Minibinder mutations against a Burkholderiales cupin domain

This site posed a problem of mixed chemistry: greasy side chains on the target's strands lay beside polar groups and loops, so a binder had to cover the former while satisfying hydrogen bonds to the latter. The target was a Cupin 2 conserved barrel domain-containing protein, and the binder had 80 residues. All structures and binding outcomes here came from prediction, and none was measured.

Target sequence: MGLLPCAPHGLANRLAFLPLRSLLMNLRHPSPLAGAYALDAAEPMAVAPVSTLQVGRCWFGQGTRSPPEGFRTSAAHEIAYVLRGRLLVQTESGSFEAVAGDTLTTSPAEPHSSTALEDSEVFFVLLDPK

Starting binder: SKNVRMSAVMIFNITEDLLELKGREELMDVVAPEAAAKLGGKGFDSVEDAAKELKQILKDHGVKVTLKEVEKTAYNNMPV

The starting binder was the first baseline. Its Ser7, Val9 and Met10, around the beginning of helix 1, lay against target Gln54 and Phe124. Its Tyr75 and Asn76 in helix 4 met the target's loops, and its tail, ending in Pro79 and Val80, reached the strands. Mutations below are always the binder's.

Ser7Asp with Tyr75Asp and Pro79Gly was predicted to be highly detrimental to binding, and no reliable pose emerged. Ser7 had hydrogen-bonded to target Gln54, Tyr75 had rested on target Pro67 and Pro68, and Pro79 had covered target Cys58 and Phe124. Losing both rings plausibly stripped away nonpolar contact.

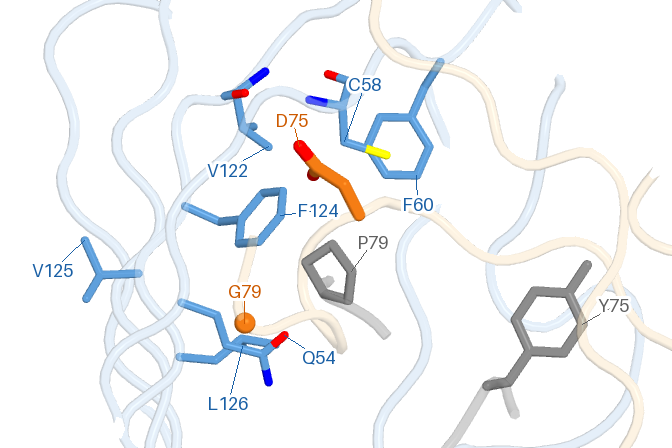
Pro79Gly and Tyr75Asp overlaid on the earlier pose near target Cys58, Phe60 and Phe124, with old side chains gray, new ones orange and target residues blue. In every panel, a dashed line is a polar contact in that particular model; some don't hold up in repeat predictions, and the text doesn't count them.

Ser7Asn, Tyr75Lys and Val80Ile together seemed very unfavorable in the model, which could not place the binder with confidence. Val80 had nestled against target Phe60 and Val122, its backbone bonding to target Ser66, Glu78 and Ser114. Isoleucine adds only one carbon, so either space was tight or the other mutations did the damage.

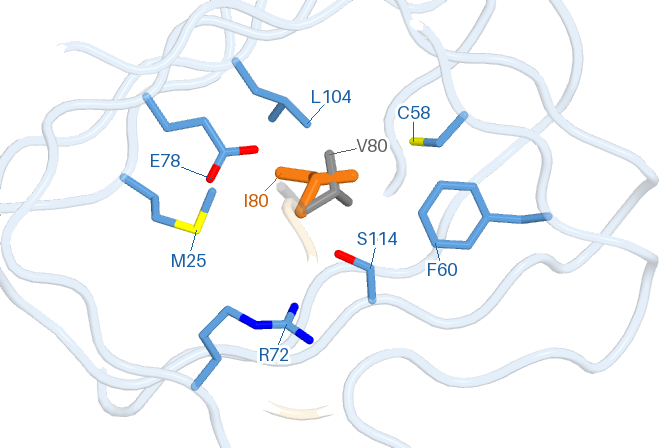
Val80Ile with target Cys58, Phe60, Arg72 and Glu78.

The Asp17Leu and Val80Phe mutant was expected to bind far less strongly and had no dependable pose. Asp17, in helix 1, had only grazed target Ala75. The likelier culprit was therefore the phenyl ring, which may have been too large for valine's place.

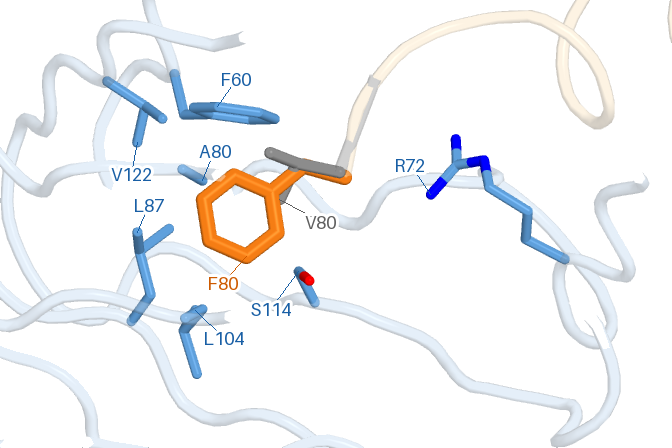
Val80Phe among target Phe60, Leu87 and Val122.

The mutant carrying Ser7Glu, Tyr75Gly and Val80Phe was classed as sharply reducing predicted affinity, with its placement unresolved. Besides the bulky terminal residue, it had a glycine that offered the target's prolines no side chain and could have loosened helix 4.

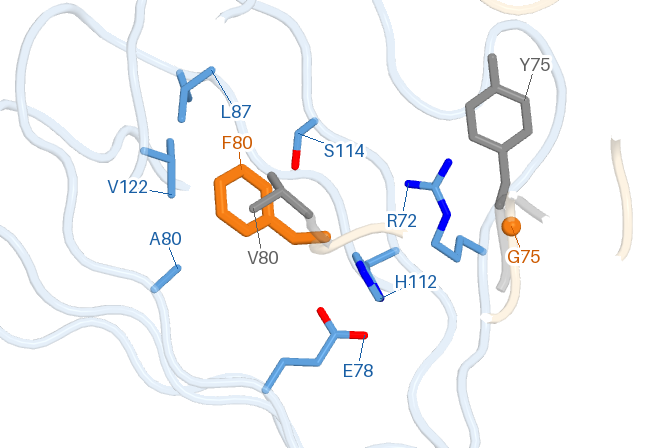
Val80Phe and Tyr75Gly with target Arg72, Glu78 and Val122.

Checked in silico, Met10Lys with Met78Ile looked like a major downgrade and gave no trustworthy pose. Met10 had leaned on target Phe124, a nonpolar setting where a charge would probably be costly. Met78 had bonded to target Arg72 through its backbone, which a branched isoleucine might have constrained.

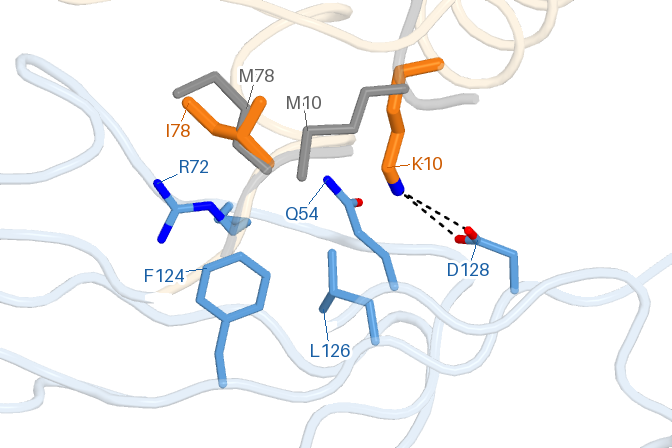
Met10Lys and Met78Ile with target Gln54, Arg72 and Phe124.

The predicted effect of Val9Phe with Tyr75Met was to reduce binding greatly, leaving the pose uncertain. Val9 had sat against target Gln54, where phenylalanine may have been crowded. Methionine kept position 75 nonpolar but lacked the flat face that suits proline rings.

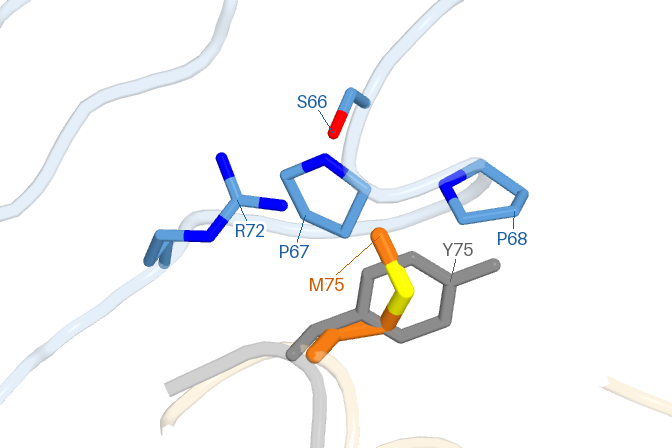
Tyr75Met beside target Pro67, Pro68 and Arg72.

Met10Gln with Asn76Glu was likely detrimental to modelled binding relative to the baseline. Gln10 lost methionine's contact with target Phe124 and merely brushed target Gln54. Glu76 kept the main-chain bond with target Ala75, but lost asparagine's packing on target Thr73 and its hydrogen bond to that residue's backbone. Either loss could have mattered.

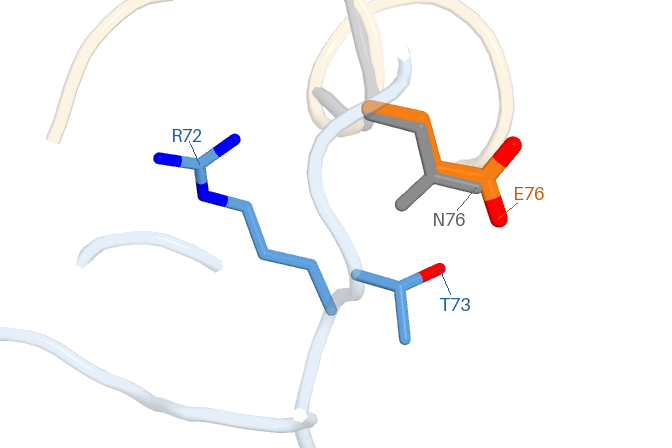
Asn76Glu near target Arg72 and Thr73.

Placed in the baseline, Asn76Tyr and Pro79Tyr appeared strongly unfavorable to computed binding, and no convincing complex formed. Both replaced compact residues in close contact with the target. The large rings may not have fitted, and the tail also lost proline's rigidity.

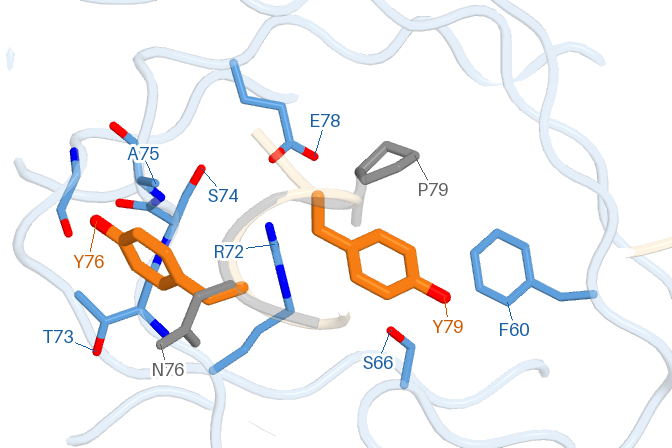
Pro79Tyr and Asn76Tyr overlaid on the earlier pose near target Phe60, Arg72 and Thr73.

The mutant with Asp17Met, Pro79Gln and Val80Arg was predicted to bind much less strongly and could not be positioned reliably. Long polar side chains replaced the residues that had covered target Cys58, Phe60, Val122 and Phe124, presumably a poor match for that greasy surface.

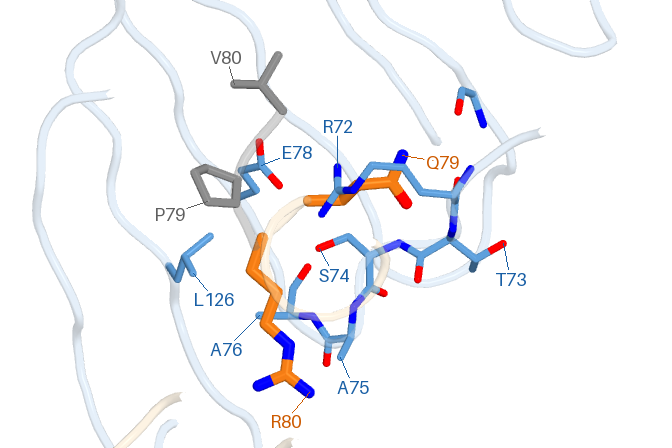
Val80Arg and Pro79Gln overlaid on the earlier pose near target Arg72, Glu78 and His112.

Ala74Met with Met78Leu was classed as roughly neutral for predicted affinity, so the baseline stood. Position 74, in helix 4, made no consistent contact before or after. Leu78 preserved the bond to target Arg72, as might be expected of a backbone interaction.

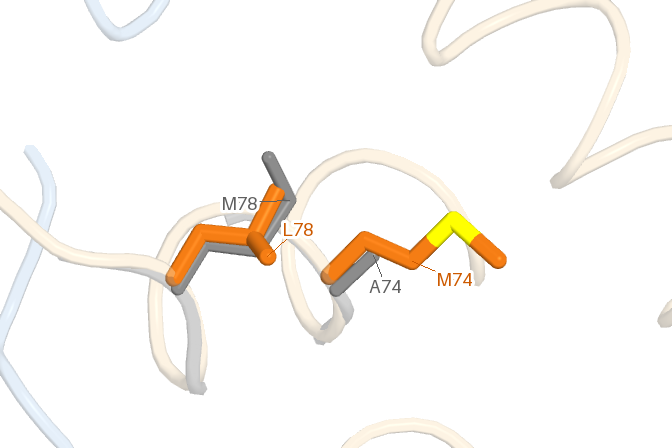
Met78Leu and Ala74Met, with no target residue close enough to draw.

In silico, Ser7Gly with Asn13Gln looked like a severe downgrade, with no settled pose. Glycine removed the hydroxyl available to target Gln54 and added flexibility. Asn13, in helix 1, had only skimmed target Gln54 and Asp128, so the old contacts pointed tentatively to position 7.

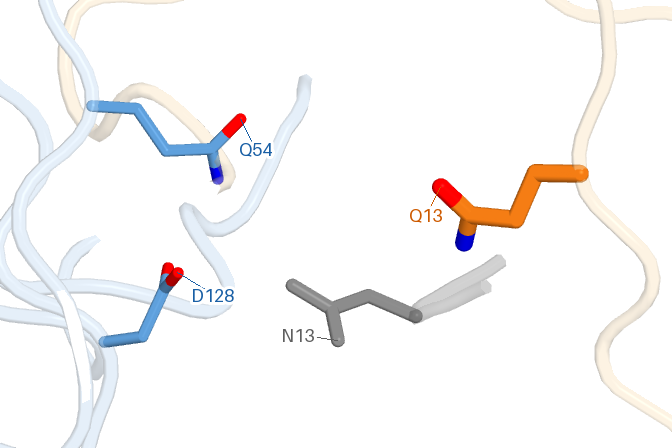
Asn13Gln overlaid on the earlier pose near target Gln54 and Asp128.

What Tyr75Trp with Asn77Tyr did to computed binding was reduce it. Trp75 retained tyrosine's contacts and added target Ser66. Asn77 had hardly reached target Ala75 and Leu126, whereas Tyr77 packed against that alanine and hydrogen-bonded to target Lys130. These added contacts did not explain the decline.

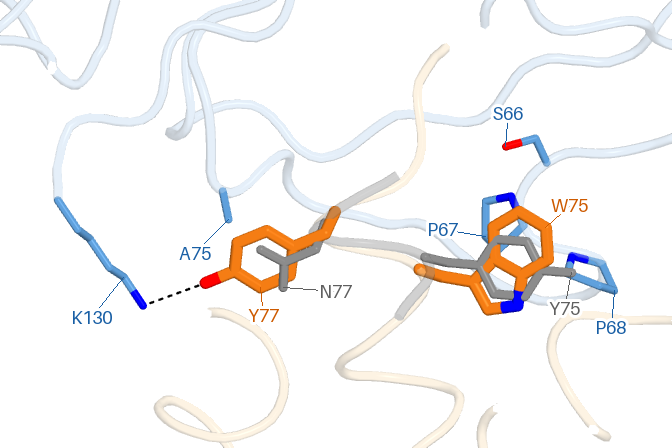
Tyr75Trp and Asn77Tyr with target Ser66, Pro67, Pro68, Ala75 and Lys130.

Ser7Thr with Met78Leu was predicted to benefit binding and became the baseline. The hydrogen bonds from position 7 to target Gln54 and from the backbone of 78 to target Arg72 both persisted. Threonine keeps serine's hydroxyl and adds a methyl group that might steady the loop. The earlier neutral mutant containing Leu78 hinted that threonine mattered more, without isolating it.

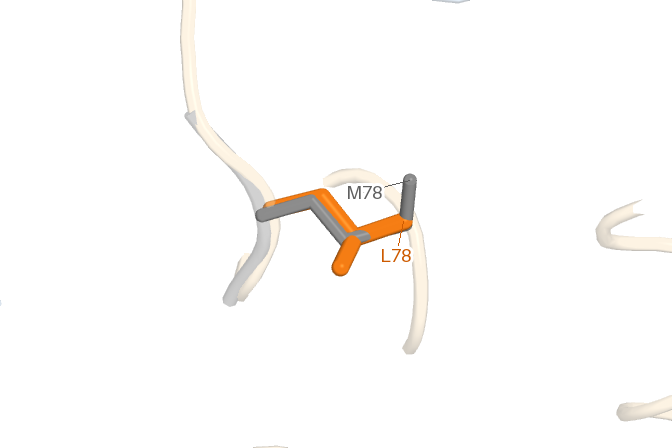
Met78Leu, with no target residue near enough to be shown.

Added to that baseline, Asn13Arg, Met28Lys and Asn77His seemed favorable to modelled binding and were carried forward. Where Asn13 had just grazed target Asp128, Arg13 lay against it and hydrogen-bonded to target Ser51 and the backbone of target Pro129. Arginine's reach and positive charge plausibly suited this polar, acidic patch. His77 packed against target Ala75, while position 28 in helix 2 stayed out of steady contact. The backbones of binder Asn76 and Pro79 also picked up bonds to target Ala75 and Arg72, respectively. No single mutation could be credited.

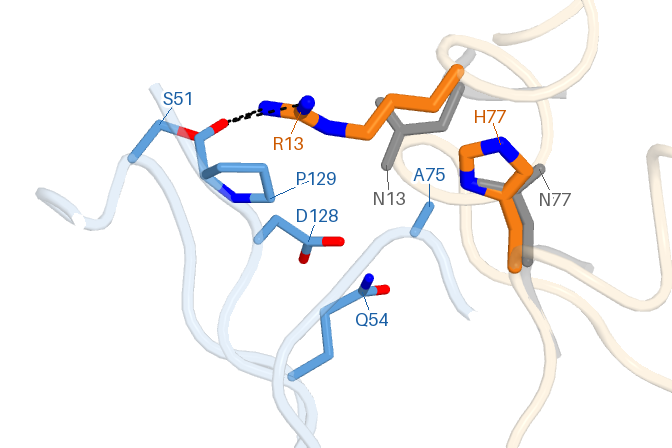
Asn13Arg and Asn77His with target Ser51, Ala75, Asp128 and Pro129.

The Tyr75Glu and Val80Gln mutant was expected to bind far more weakly than the new baseline, and its pose was unreliable. Polar groups replaced the side chains resting on target Pro67, Pro68, Phe60 and Val122, probably sacrificing hydrophobic contact at both positions.

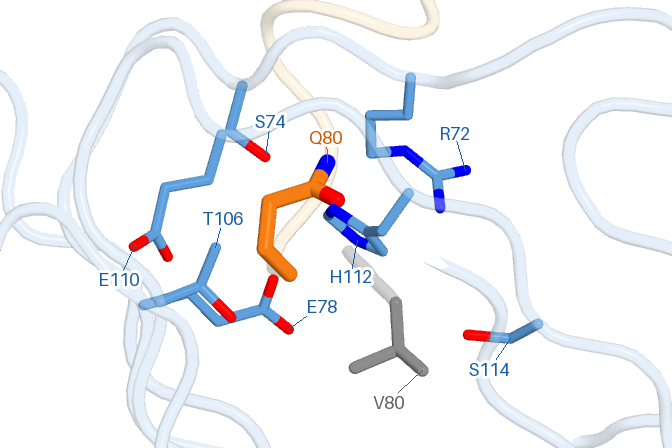
Val80Gln overlaid on the earlier pose near target Arg72, Glu78 and Ser114.

Met6Pro with His61Gln was classed as enhancing predicted affinity and became the baseline. Neither position, in the opening loop and helix 3 respectively, touched the target consistently before or after. Binder Asn76 gained a backbone bond to target Ser74 and lost the one with target Ala75, while binder Arg13 and His77 lost their packing on target Asp128 and Ala75. The contacts left the gain unexplained, though proline may have stiffened the loop beside Thr7.

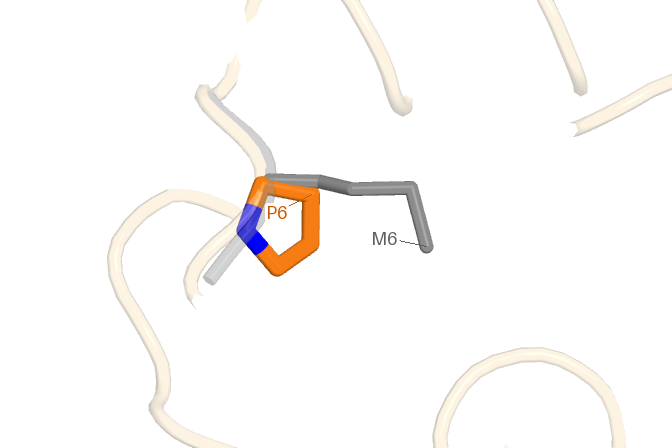
Met6Pro, with no target residue within drawing distance.

Checked computationally, Thr7Ser with Leu78Met looked like a downgrade and was not kept. Both hydrogen bonds survived, but Ser7 lacked the packing that Thr7 made against target Gln54 in this baseline. That fitted a useful role for the methyl group, although the two positions again changed together.

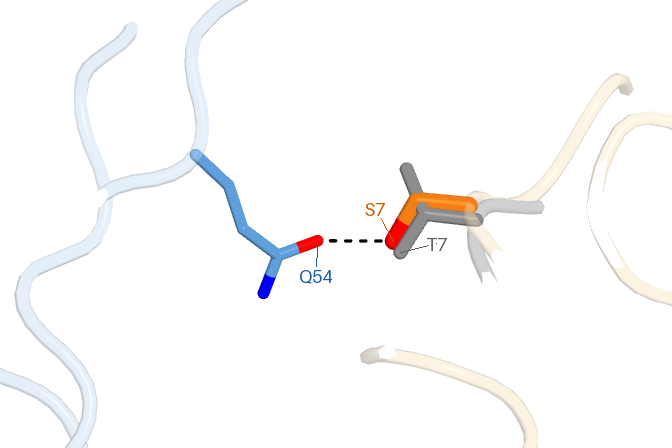
Thr7Ser beside target Gln54.

The best design carried Met6Pro, Ser7Thr, Asn13Arg, Met28Lys, His61Gln, Asn77His and Met78Leu. It was predicted to bind far better than the start, with a confidently modelled interface.

Final binder: SKNVRPTAVMIFRITEDLLELKGREELKDVVAPEAAAKLGGKGFDSVEDAAKELKQILKDQGVKVTLKEVEKTAYNHLPV

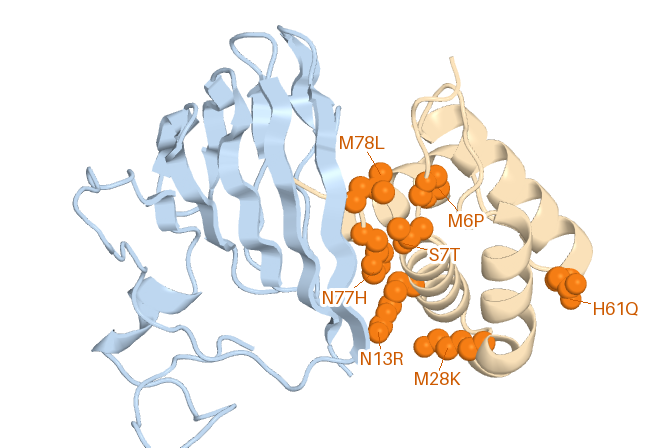
The whole final complex, with the target pale blue, the binder pale orange and side chains differing from the start as orange spheres.

The predictions favored a compact nonpolar tail, with binder Pro79 on target Cys58 and Phe124, binder Val80 on target Phe60 and Val122, and the backbone bonding to target Arg72, Glu78 and Ser114. At the target's loops they favored the binder's aromatic Tyr75 against Pro67 and Pro68, and its short amide Asn76 at Thr73. Around helix 1 they favored a small hydroxyl-bearing threonine at 7 and valine at 9 against target Gln54, nonpolar methionine at 10 against target Phe124, and a long arginine at 13 reaching target Ser51 and Pro129.

Mutants that put polar residues at binder position 10, enlarged 76, 79 or 80, or replaced Tyr75 were all predicted to bind worse. Because mutations always came in combination, these preferences for individual positions remained inferences.